# Fitting an antibody to a 4'-phosphopantetheinyl transferase

This site mixes hydrophobic side chains, which favor burial, with charged groups, which are costly to bury without a partner. An antibody Fv has to accommodate both. The target is a 4'-phosphopantetheinyl transferase family protein from Hyphomicrobiales.

Target: MSRADRAPLWPFGVVGSISHSLSECGAVAGRSSSVLALGLDIEDDEPLGADLLPIICTPTEMERSGSSSRFGPKLIFVIKEAVYKSSAPSTGAFLDFQDVCVRTNDESGSFEAEIGNSEKPMSFGSRTINGIYLPFAGGIIALAARFR

Starting antibody: VH: DVQLQESGPSLVKPSQTLSLTCSVTGDKVRLGQQSWIRKFPGNRLEYMGYVDHSGDTFYNPSLKSRISITRDTSKNQYYLDLNSVTTEDTATYYCANRGGRYWGQGTLVTVSA VL: DIVLTQSPATLSVTPGNSVSLSCRASQSVGEYLHWYQQKSHESPRLLIKAADELLSGIPSRFSGSGSGTDFTLSINSVETEDFGMYFCQQIFEDNMTFGGGTKLEIK

Folding the sequences together gives this model.
């Protein structure tokens, strides 16, 4: 199913994101007066293969995930896909996995993602994307949000 | 060391389907977005579409009824099918991924009776 | 569709001089604009991502600036290897359109 077929579904003043896995579908929406962009990703909980770890995870993330996340690299992948969707209104194509570094807080189910290695000035929030994640039976959901 | 390589016919007759394969080494097709772009005579680039990690697709509206992009993650390949071609589909076709960081070498496809 | 208008279409320059290439979008694309170089018989090469982020391995004489609708690619002290086509691409939406290109040629 093409994303272009779904793009014009949001009412004026609303931003949103849609995602699906083989078994689940989801949507999220927010007021454009408060929310700049949203990114939703839903994935199954099948572990990532070991050969994918260095592609998806930064060295820093690999150090942290051994100590802080019970879902490991799969969670990092789902979060990064959600972040990609929120970084451009309808696409994540411009970011490499290595351009994003994720920290999770398993107690709150929240995350913070830092984008790129740029030395850009103070708009620190514009280079950091926050969100939440939620495990469910058979999968993981992540939601990234950028606020005005 | 990421490499993408297009393969397929260099000549297709009008009304037929143009089918191309992108073979990927050093990266995994099941990750991120895998795109097709074409360059017409006269140096005009056209974004054709992508398939992403979830298997979701985007197609340029100008091609929507004619285009299909699919993948085979076990072969680490993805594909372009463009139906009902005309001579105006003559172009160099590129596969690309990672937001345009990696491109194939391109393959010229001529549509001619 | 978001239309990207590149100017000038052709830019003739003597090596050693500096140039600026323009890309103007028909609507705001934020920072979501890429710049490519394409030499004859080669594939496009990504130079700048997200308006101003220079890719690793690209010479520091290249730089990008702008946001919203007006973007600039600058080349300080053009070298003979820099001649060729330059394209911008917006990645703001899924239909990631390209500009018409600027040909950089020796004067």
């Amino acid at each position: 199913m093409s994303r272009a077929d779904r793009a014009p579904l949001w009412p004026f003043g609303v931003v949103g994101s849609i995602s699906h896995s083989l078994s689940e579908c989801g949507a999220v929406a927010g007021r454009s007066s408060s929310v700049l962009a949203l990114g939703l990703d839903i994935e199954d909980d099948e572990p990532l293969g070991a050969d994918l770890l260095p592609i998806i995870c930064t060295p820093t993330e690999m150090e942290r995930s051994g100590s802080s996340s019970r879902f490991g690299p799969k969670l990092i992948f789902v979060i990064k896909e959600a972040v990609y969707k929120s970084s451009a209104p309808s696409t994540g194509a411009f970011l490499d996995f290595q351009d994003v570094c994720v920290r999770t807080n398993d107690e709150s189910g929240s995350f913070e993602a830092e984008i790129g290695n740029s030395e850009k000035p103070m708009s620190f929030g514009s280079r950091t994307i926050n969100g939440i994640y939620l495990p469910f039976a058979g999968g993981i959901i992540a939601l990234a949000a950028r606020f005005r | 060391d990421v490499q993408l390589q297009e393969s397929g016919p260099s000549l297709v007759k009008p009304s037929q389907t143009l089918s191309l394969t992108c073979s990927v080494t050093g990266d995994k097709v099941r990750l991120g977005q895998q795109s097709w772009i074409r360059k017409f005579p006269g140096n005009r680039l056209e974004y054709m579409g992508y398939v992403d990690h979830s298997g979701d697709t985007f197609y340029n509206p100008s091609l929507k009824s004619r285009i299909s992009i699919t993948r085979d993650t076990s072969k680490n390949q993805y594909y372009l099918d463009l139906n009902s071609v005309t001579t105006e589909d003559t172009a160099t076709y590129y596969c690309a991924n990672r937001g345009g960081r990696y491109w194939g070498q391109g393959t010229l496809v001529t549509v001619s009776a | 569709d978001i239309v990207l208008t590149q100017s000038p279409a052709t830019l003739s320059v003597t090596p050693g001089n500096s140039v600026s290439l323009s890309c103007r979008a028909s609507q705001s694309v934020g920072e979501y604009l890429h710049w490519y170089q394409q030499k004859s018989h080669e594939s496009p090469r990504l130079l700048i991502k997200a308006a101003d982020e220079l890719l690793s391995g690209i010479p520091s004489r290249f730089s990008g600036s702008g946001s919203g609708t007006d973007f600039t690619l600058s080349i300080n002290s053009v070298e003979t290897e820099d001649f060729g086509m330059y394209f911008c691409q917006q990645i703001f939406e899924d239909n990631m359109t390209f500009g018409g290109g600027t040909k950089l040629e020796i004067k």

All structures and binding effects here are computed, not measured, and may be mistaken. Numbering is sequential along each chain, and each round edits the incumbent, the best design so far.

## Round 1

According to the structural model, heavy-chain L31I/S54D with light-chain Y32F/E53D increases binding. Heavy-chain Ile31 keeps the target's hydrophobic Ile56, Phe77 and Phe97 but releases Leu52 and Ile55. Light-chain Phe32 trades hydrogen bonds for packing against target Ala93, and the shorter light-chain Asp53 loses salt bridges to target Lys120 and Arg127. These contacts do not readily explain the gain. All four edits carry forward.

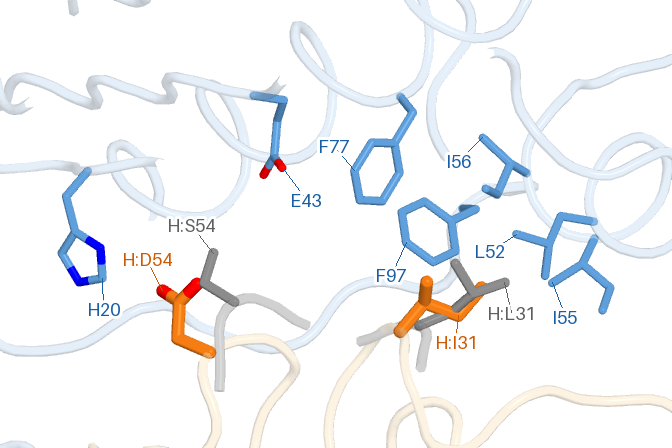
Heavy-chain L31I/S54D, with old side chains gray, new ones orange and target residues, including Glu43, Ile56 and Phe97, blue. Each close-up shows one of several predicted models, with close polar atoms joined by dashes; only those that persist from model to model count as bonds in the text.

## Round 2

Carrying heavy-chain D27V/R30I/D56R/G99N, the antibody is predicted to bind far more weakly than the incumbent. No reliable pose emerges, but D56R plausibly turns a salt bridge with target Arg6 into repulsion.

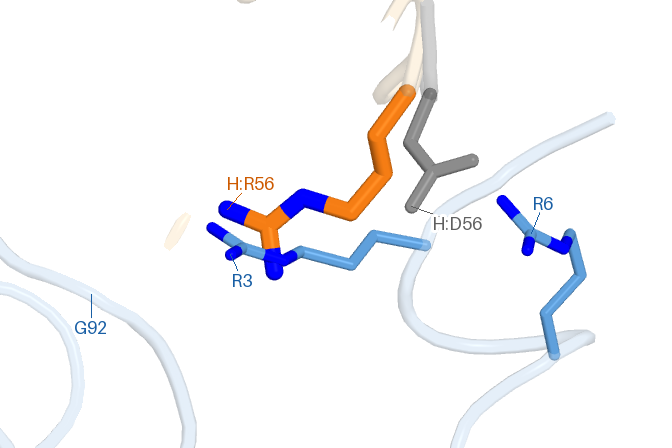
Heavy-chain D56R laid onto the earlier pose, with target Arg3 and Arg6.

## Round 3

Heavy-chain R30K/D52E with light-chain L55M/D94F is judged worse in predicted binding. The edits may disturb heavy-chain Asp52's salt bridge to target Arg3 and light-chain Asp94's hydrogen bond to target Thr91, but the new pose is uncertain.

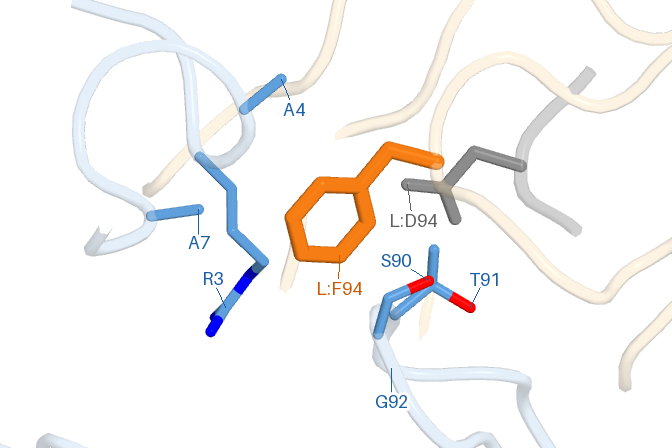
Light-chain D94F with target Ser90, Thr91 and Gly92.

## Round 4

Heavy-chain G26T/D52M with light-chain F32L/I91R is a large predicted loss. Methionine cannot keep the salt bridge to target Arg3, and arginine brings bulk and charge near target Ala93. Without a dependable pose, both explanations are tentative.

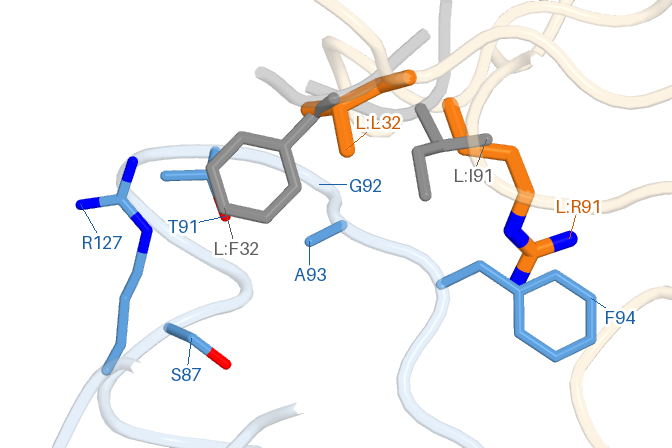
Light-chain F32L/I91R with target Ala93, Phe94 and Arg127.

## Round 5

For heavy-chain G26N/Q33A with light-chain I91H, the computed verdict is about equivalent. Heavy-chain Ala33 gains packing against target Ala93 as light-chain Phe32 loses it, and light-chain His91 meets target Phe94. New contacts need not add up to a gain, and the incumbent stays.

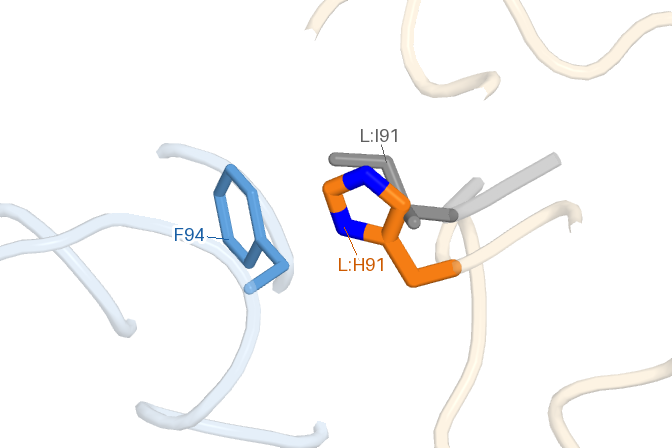
Light-chain I91H with target Phe94.

## Round 6

In the model, heavy-chain G100Q with light-chain E31D/D53E/N95S increases binding. Where glycine had no lasting contact, heavy-chain Gln100 hydrogen-bonds to the target's Ala93 backbone and lies against its Phe94. Light-chain Asp31 gains a salt bridge to target Arg127, and the restored light-chain Glu53 reaches the target's Asn117 backbone.

The pose shifts, and the backbone of heavy-chain Gly32 now hydrogen-bonds to target Glu81. Any of these polar pairings may contribute. This becomes the incumbent.

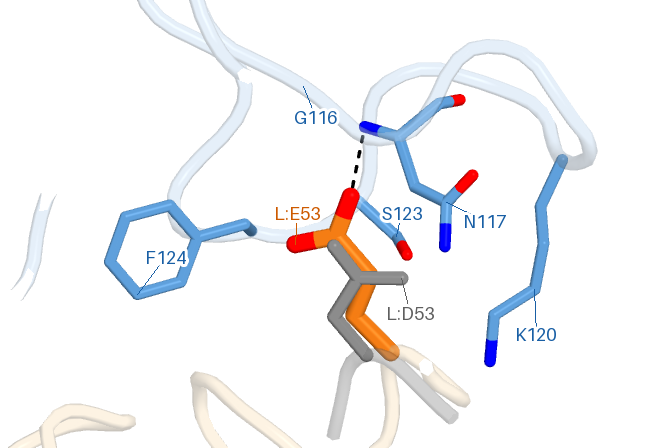
Light-chain D53E with target Gly116, Asn117 and Lys120.

## Round 7

With heavy-chain Y50V/D56N/R98K and light-chain D94S, the predicted interaction is far weaker than the incumbent's. Valine removes a ring resting on target Ala93, asparagine removes the charge paired with target Arg6, and lysine may fit target Asp96 less well than arginine. The pose is too uncertain to tell which matters.

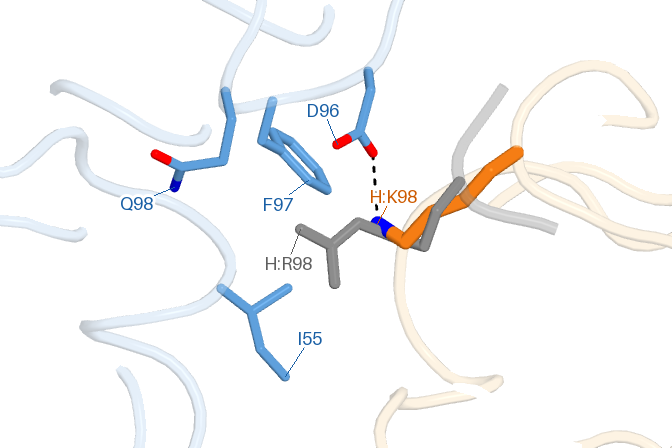
Heavy-chain R98K with target Asp96 and Phe97.

## Round 8

The light-chain G30D/A51S/D94F variant is judged worse in modelled binding. Light-chain Phe94 covers target Pro89 and Ser90, which aspartate only grazed. However, heavy-chain Tyr47 and light-chain Met96 both release target Phe94, which may outweigh the new packing.

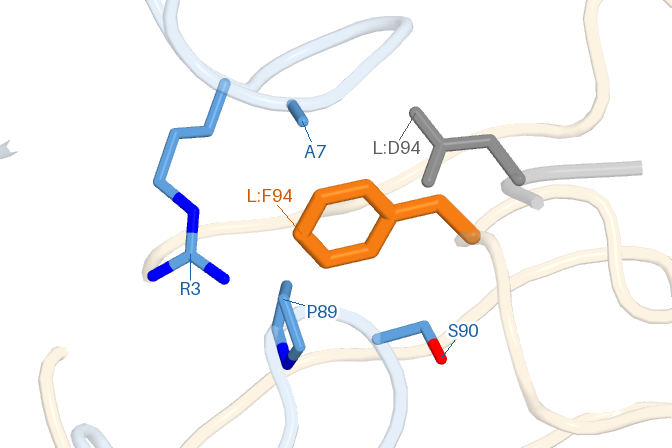
Light-chain D94F, the old binder laid onto the new pose, with target Pro89 and Ser90.

## Round 9

Heavy-chain G32L/G99A/R101K with light-chain F92Y is a large loss for computed binding. The pose moves, heavy-chain Leu32 lacks glycine's backbone bond to target Glu81, and heavy-chain Arg98 loses its salt bridge to target Asp96. One or both glycines may permit a loop shape that larger residues disfavor.

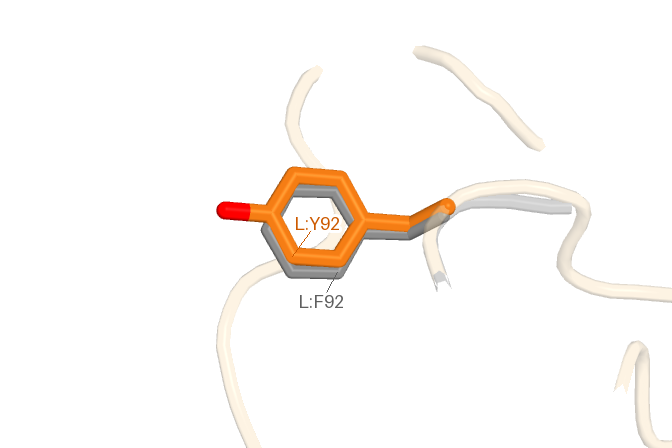
Light-chain F92Y, the old binder laid onto the new pose, with no target residue close enough to draw.

## Round 10

Against the incumbent, heavy-chain Q33E/Y50M with light-chain D31W/I91D comes out far worse in the prediction. Tryptophan forfeits the salt bridge to target Arg127, while both new carboxylates sit by uncharged target residues around Ala93, probably shedding water without compensation. The shifted pose also breaks heavy-chain Gly32's backbone bond.

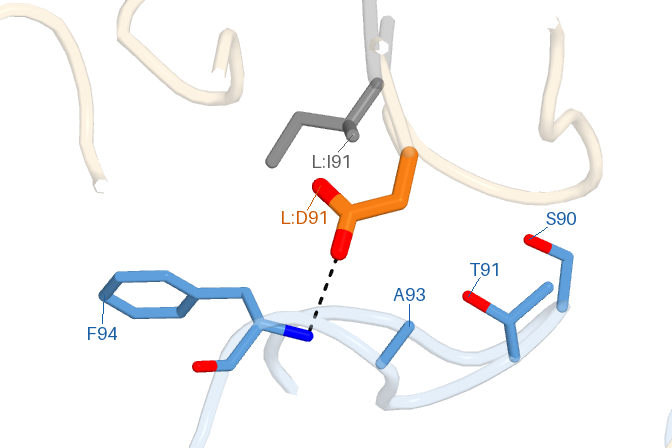
Light-chain I91D with target Ser90, Ala93 and Phe94.

## Round 11

According to the model, heavy-chain R30S with light-chain G30D/M96A increases binding. Serine replaces an arginine that only brushed target Leu52. Light-chain Asp30 gains contact with target Phe124, and light-chain Ala96 keeps target Phe94 while releasing Ser90. Trimming long, flexible side chains may lower the cost of ordering them, though no edit is isolated. All three are kept.

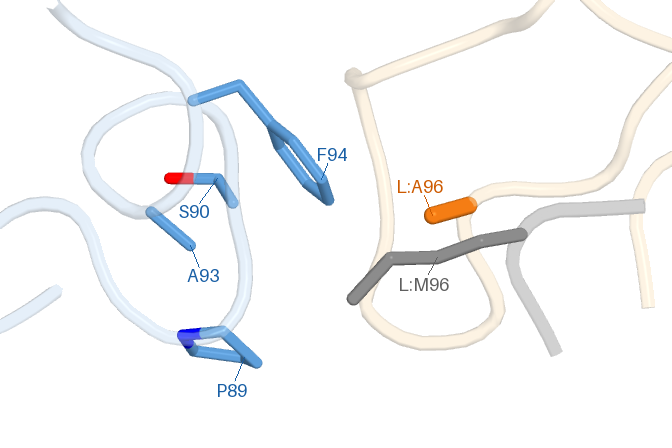
Light-chain M96A with target Ser90 and Phe94.

## Round 12

Carrying heavy-chain K28S/Q33Y/F58N and light-chain D94F, the antibody is expected to bind more strongly than the incumbent. Heavy-chain Tyr33 spreads across target Tyr84, Gly92 and Ala93, where glutamine packed only against Ala93. That broad ring may offset the salt bridge to target Asp51 lost through K28S.

Light-chain Phe94 rests on target Pro89, but it also appeared in two losing variants, so its own value is unclear. All four edits carry forward.

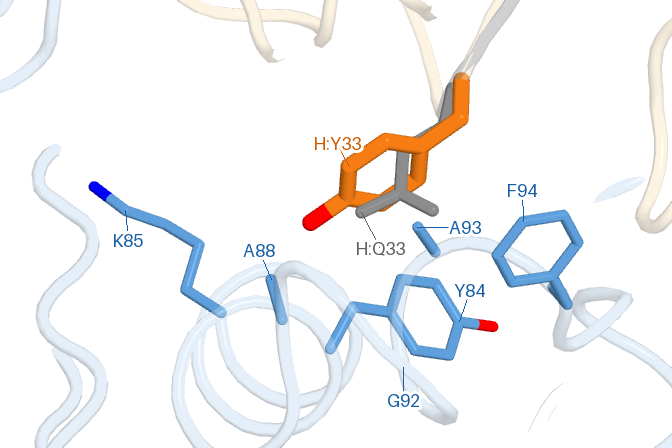
Heavy-chain Q33Y with target Tyr84, Gly92 and Ala93.

## Round 13

Heavy-chain I31P/Y50F/T57V with light-chain F94A is judged far worse in predicted binding. Heavy-chain Pro31 loses target Ile56, and its neighbor Gly32 loses the bond to target Glu81, suggesting that proline distorts the loop. Light-chain Ala94 only skims target Pro89.

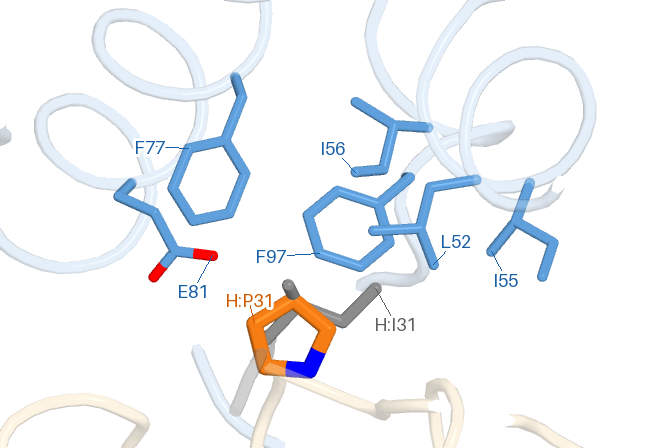
Heavy-chain I31P with target Ile56, Phe77, Glu81 and Phe97.

## Round 14

Heavy-chain Y33D/H53K with light-chain E53T is a large predicted loss. Aspartate gives up tyrosine's broad packing. Lysine forms salt bridges with target Asp41 and Glu43, but histidine hydrogen-bonded to both and to target Glu81. In the altered pose, heavy-chain Asp54 also parts from target Lys85.

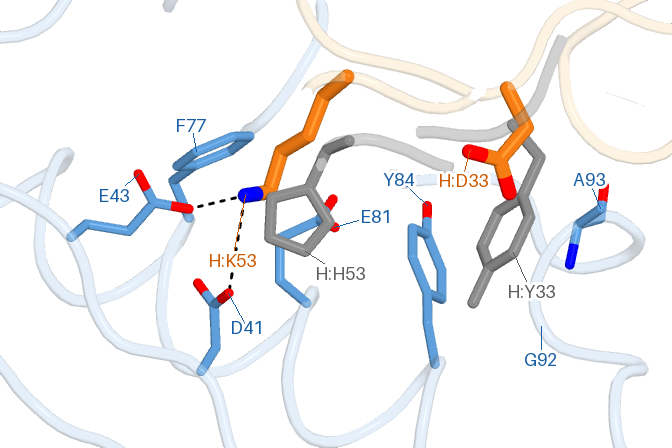
Heavy-chain Y33D/H53K with target Asp41, Glu43, Glu81 and Tyr84.

## Round 15

For heavy-chain Y33Q/Y50K/R98L with light-chain I91L, the computed verdict is far worse. Both rings against target Ala93 disappear, as does the salt bridge to target Asp96. Heavy-chain Leu98 finds target Ile55 and Phe97, apparently too little in exchange.

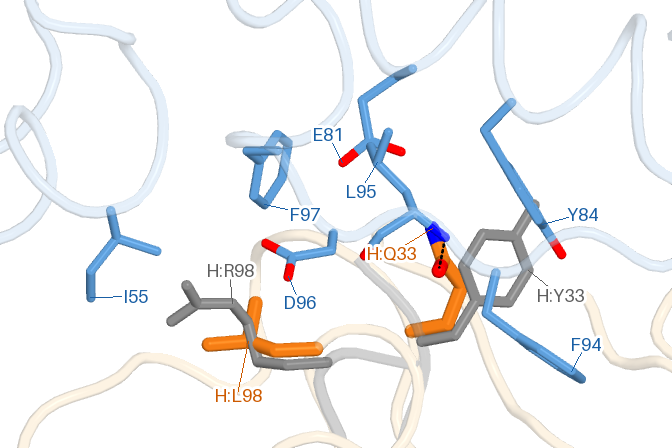
Heavy-chain Y33Q/R98L with target Tyr84, Asp96 and Phe97.

## Round 16

In the model, heavy-chain Y33A/H53K/R101K with light-chain I91V sharply decreases binding. Alanine retains only target Ala93. As in round 14, heavy-chain Lys53 pairs with the target's acids while heavy-chain Gly32 loses its backbone bond. Both rounds also remove heavy-chain Tyr33, so lysine cannot be singled out.

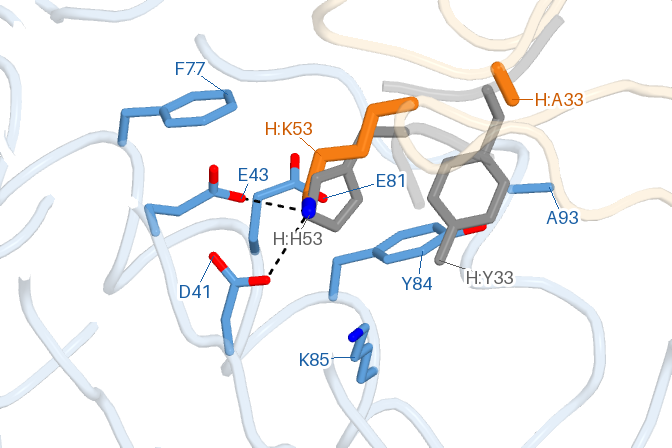
Heavy-chain Y33A/H53K with target Asp41, Glu43, Tyr84 and Ala93.

## Round 17

With heavy-chain S28E/G32R/Y50K and light-chain F32Q, the predicted interaction is far weaker than the incumbent's. As the pose shifts, heavy-chain Glu28 approaches the like charge of target Asp51, and heavy-chain Lys50 loses tyrosine's contact with target Ala93. Heavy-chain Arg32 exchanges the backbone bond to target Glu81 for a salt bridge to target Asp96, which seems not to repay these costs.

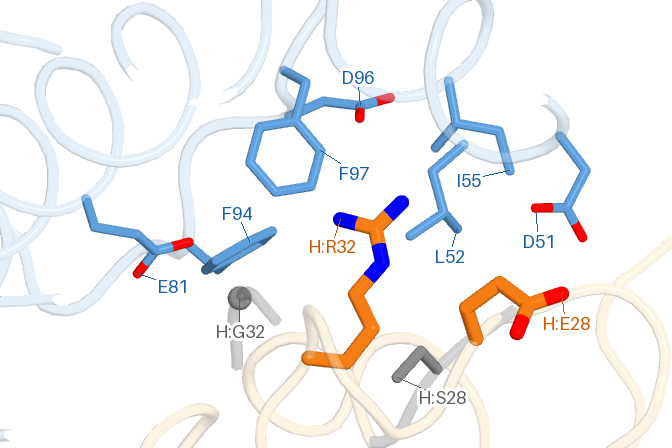
Heavy-chain S28E/G32R with target Asp51, Glu81 and Asp96.

## What this target wants

The round 12 design is the best overall, with a confidently modelled interface and far better predicted binding than the start. It carries heavy-chain K28S/R30S/L31I/Q33Y/S54D/F58N/G100Q and light-chain G30D/E31D/Y32F/D94F/N95S/M96A.

Final antibody: VH: DVQLQESGPSLVKPSQTLSLTCSVTGDSVSIGYQSWIRKFPGNRLEYMGYVDHDGDTNYNPSLKSRISITRDTSKNQYYLDLNSVTTEDTATYYCANRGQRYWGQGTLVTVSA VL: DIVLTQSPATLSVTPGNSVSLSCRASQSVDDFLHWYQQKSHESPRLLIKAADELLSGIPSRFSGSGSGTDFTLSINSVETEDFGMYFCQQIFEFSATFGGGTKLEIK

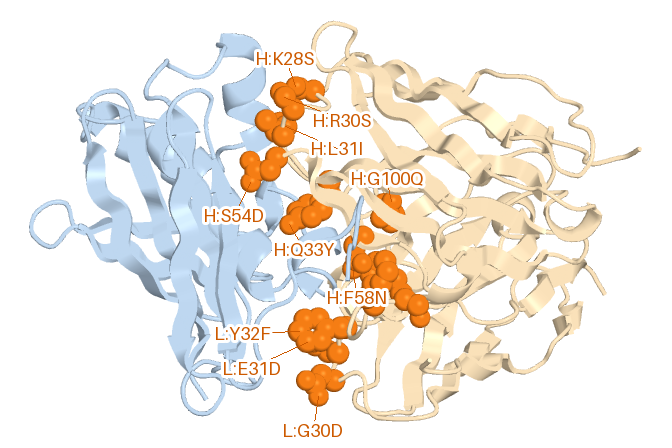
The final complex, with the target pale blue, the binder pale orange and side chains that differ from the start as orange spheres.

The predictions favor a branched hydrophobic residue at heavy-chain 31 against target Ile56, Phe77 and Phe97, and tyrosines at heavy-chain 33 and 50 around target Ala93. Target Phe94 is surrounded by uncharged partners: heavy-chain Tyr47 and Gln100, and light-chain Ile91 and Ala96.

For the polar surface, they favor heavy-chain His53 among target Asp41, Glu43 and Glu81, with heavy-chain Gly32 offering its backbone to the last. Opposite charges complete the fit: heavy-chain Asp54 and Arg98 meet target Lys85 and Asp96, while light-chain Asp31, Lys49 and Asp52 meet target Arg127, Asp99 and Lys120, respectively.

Because edits came in groups, individual preferences remain inferences. Still, every variant that broke heavy-chain Gly32's bond or replaced heavy-chain Tyr33, Tyr50, His53 or Arg98 fared far worse. The predictions favor preserving these features, avoiding unpartnered charges near target Ala93, and declining new salt bridges that come at the expense of this core.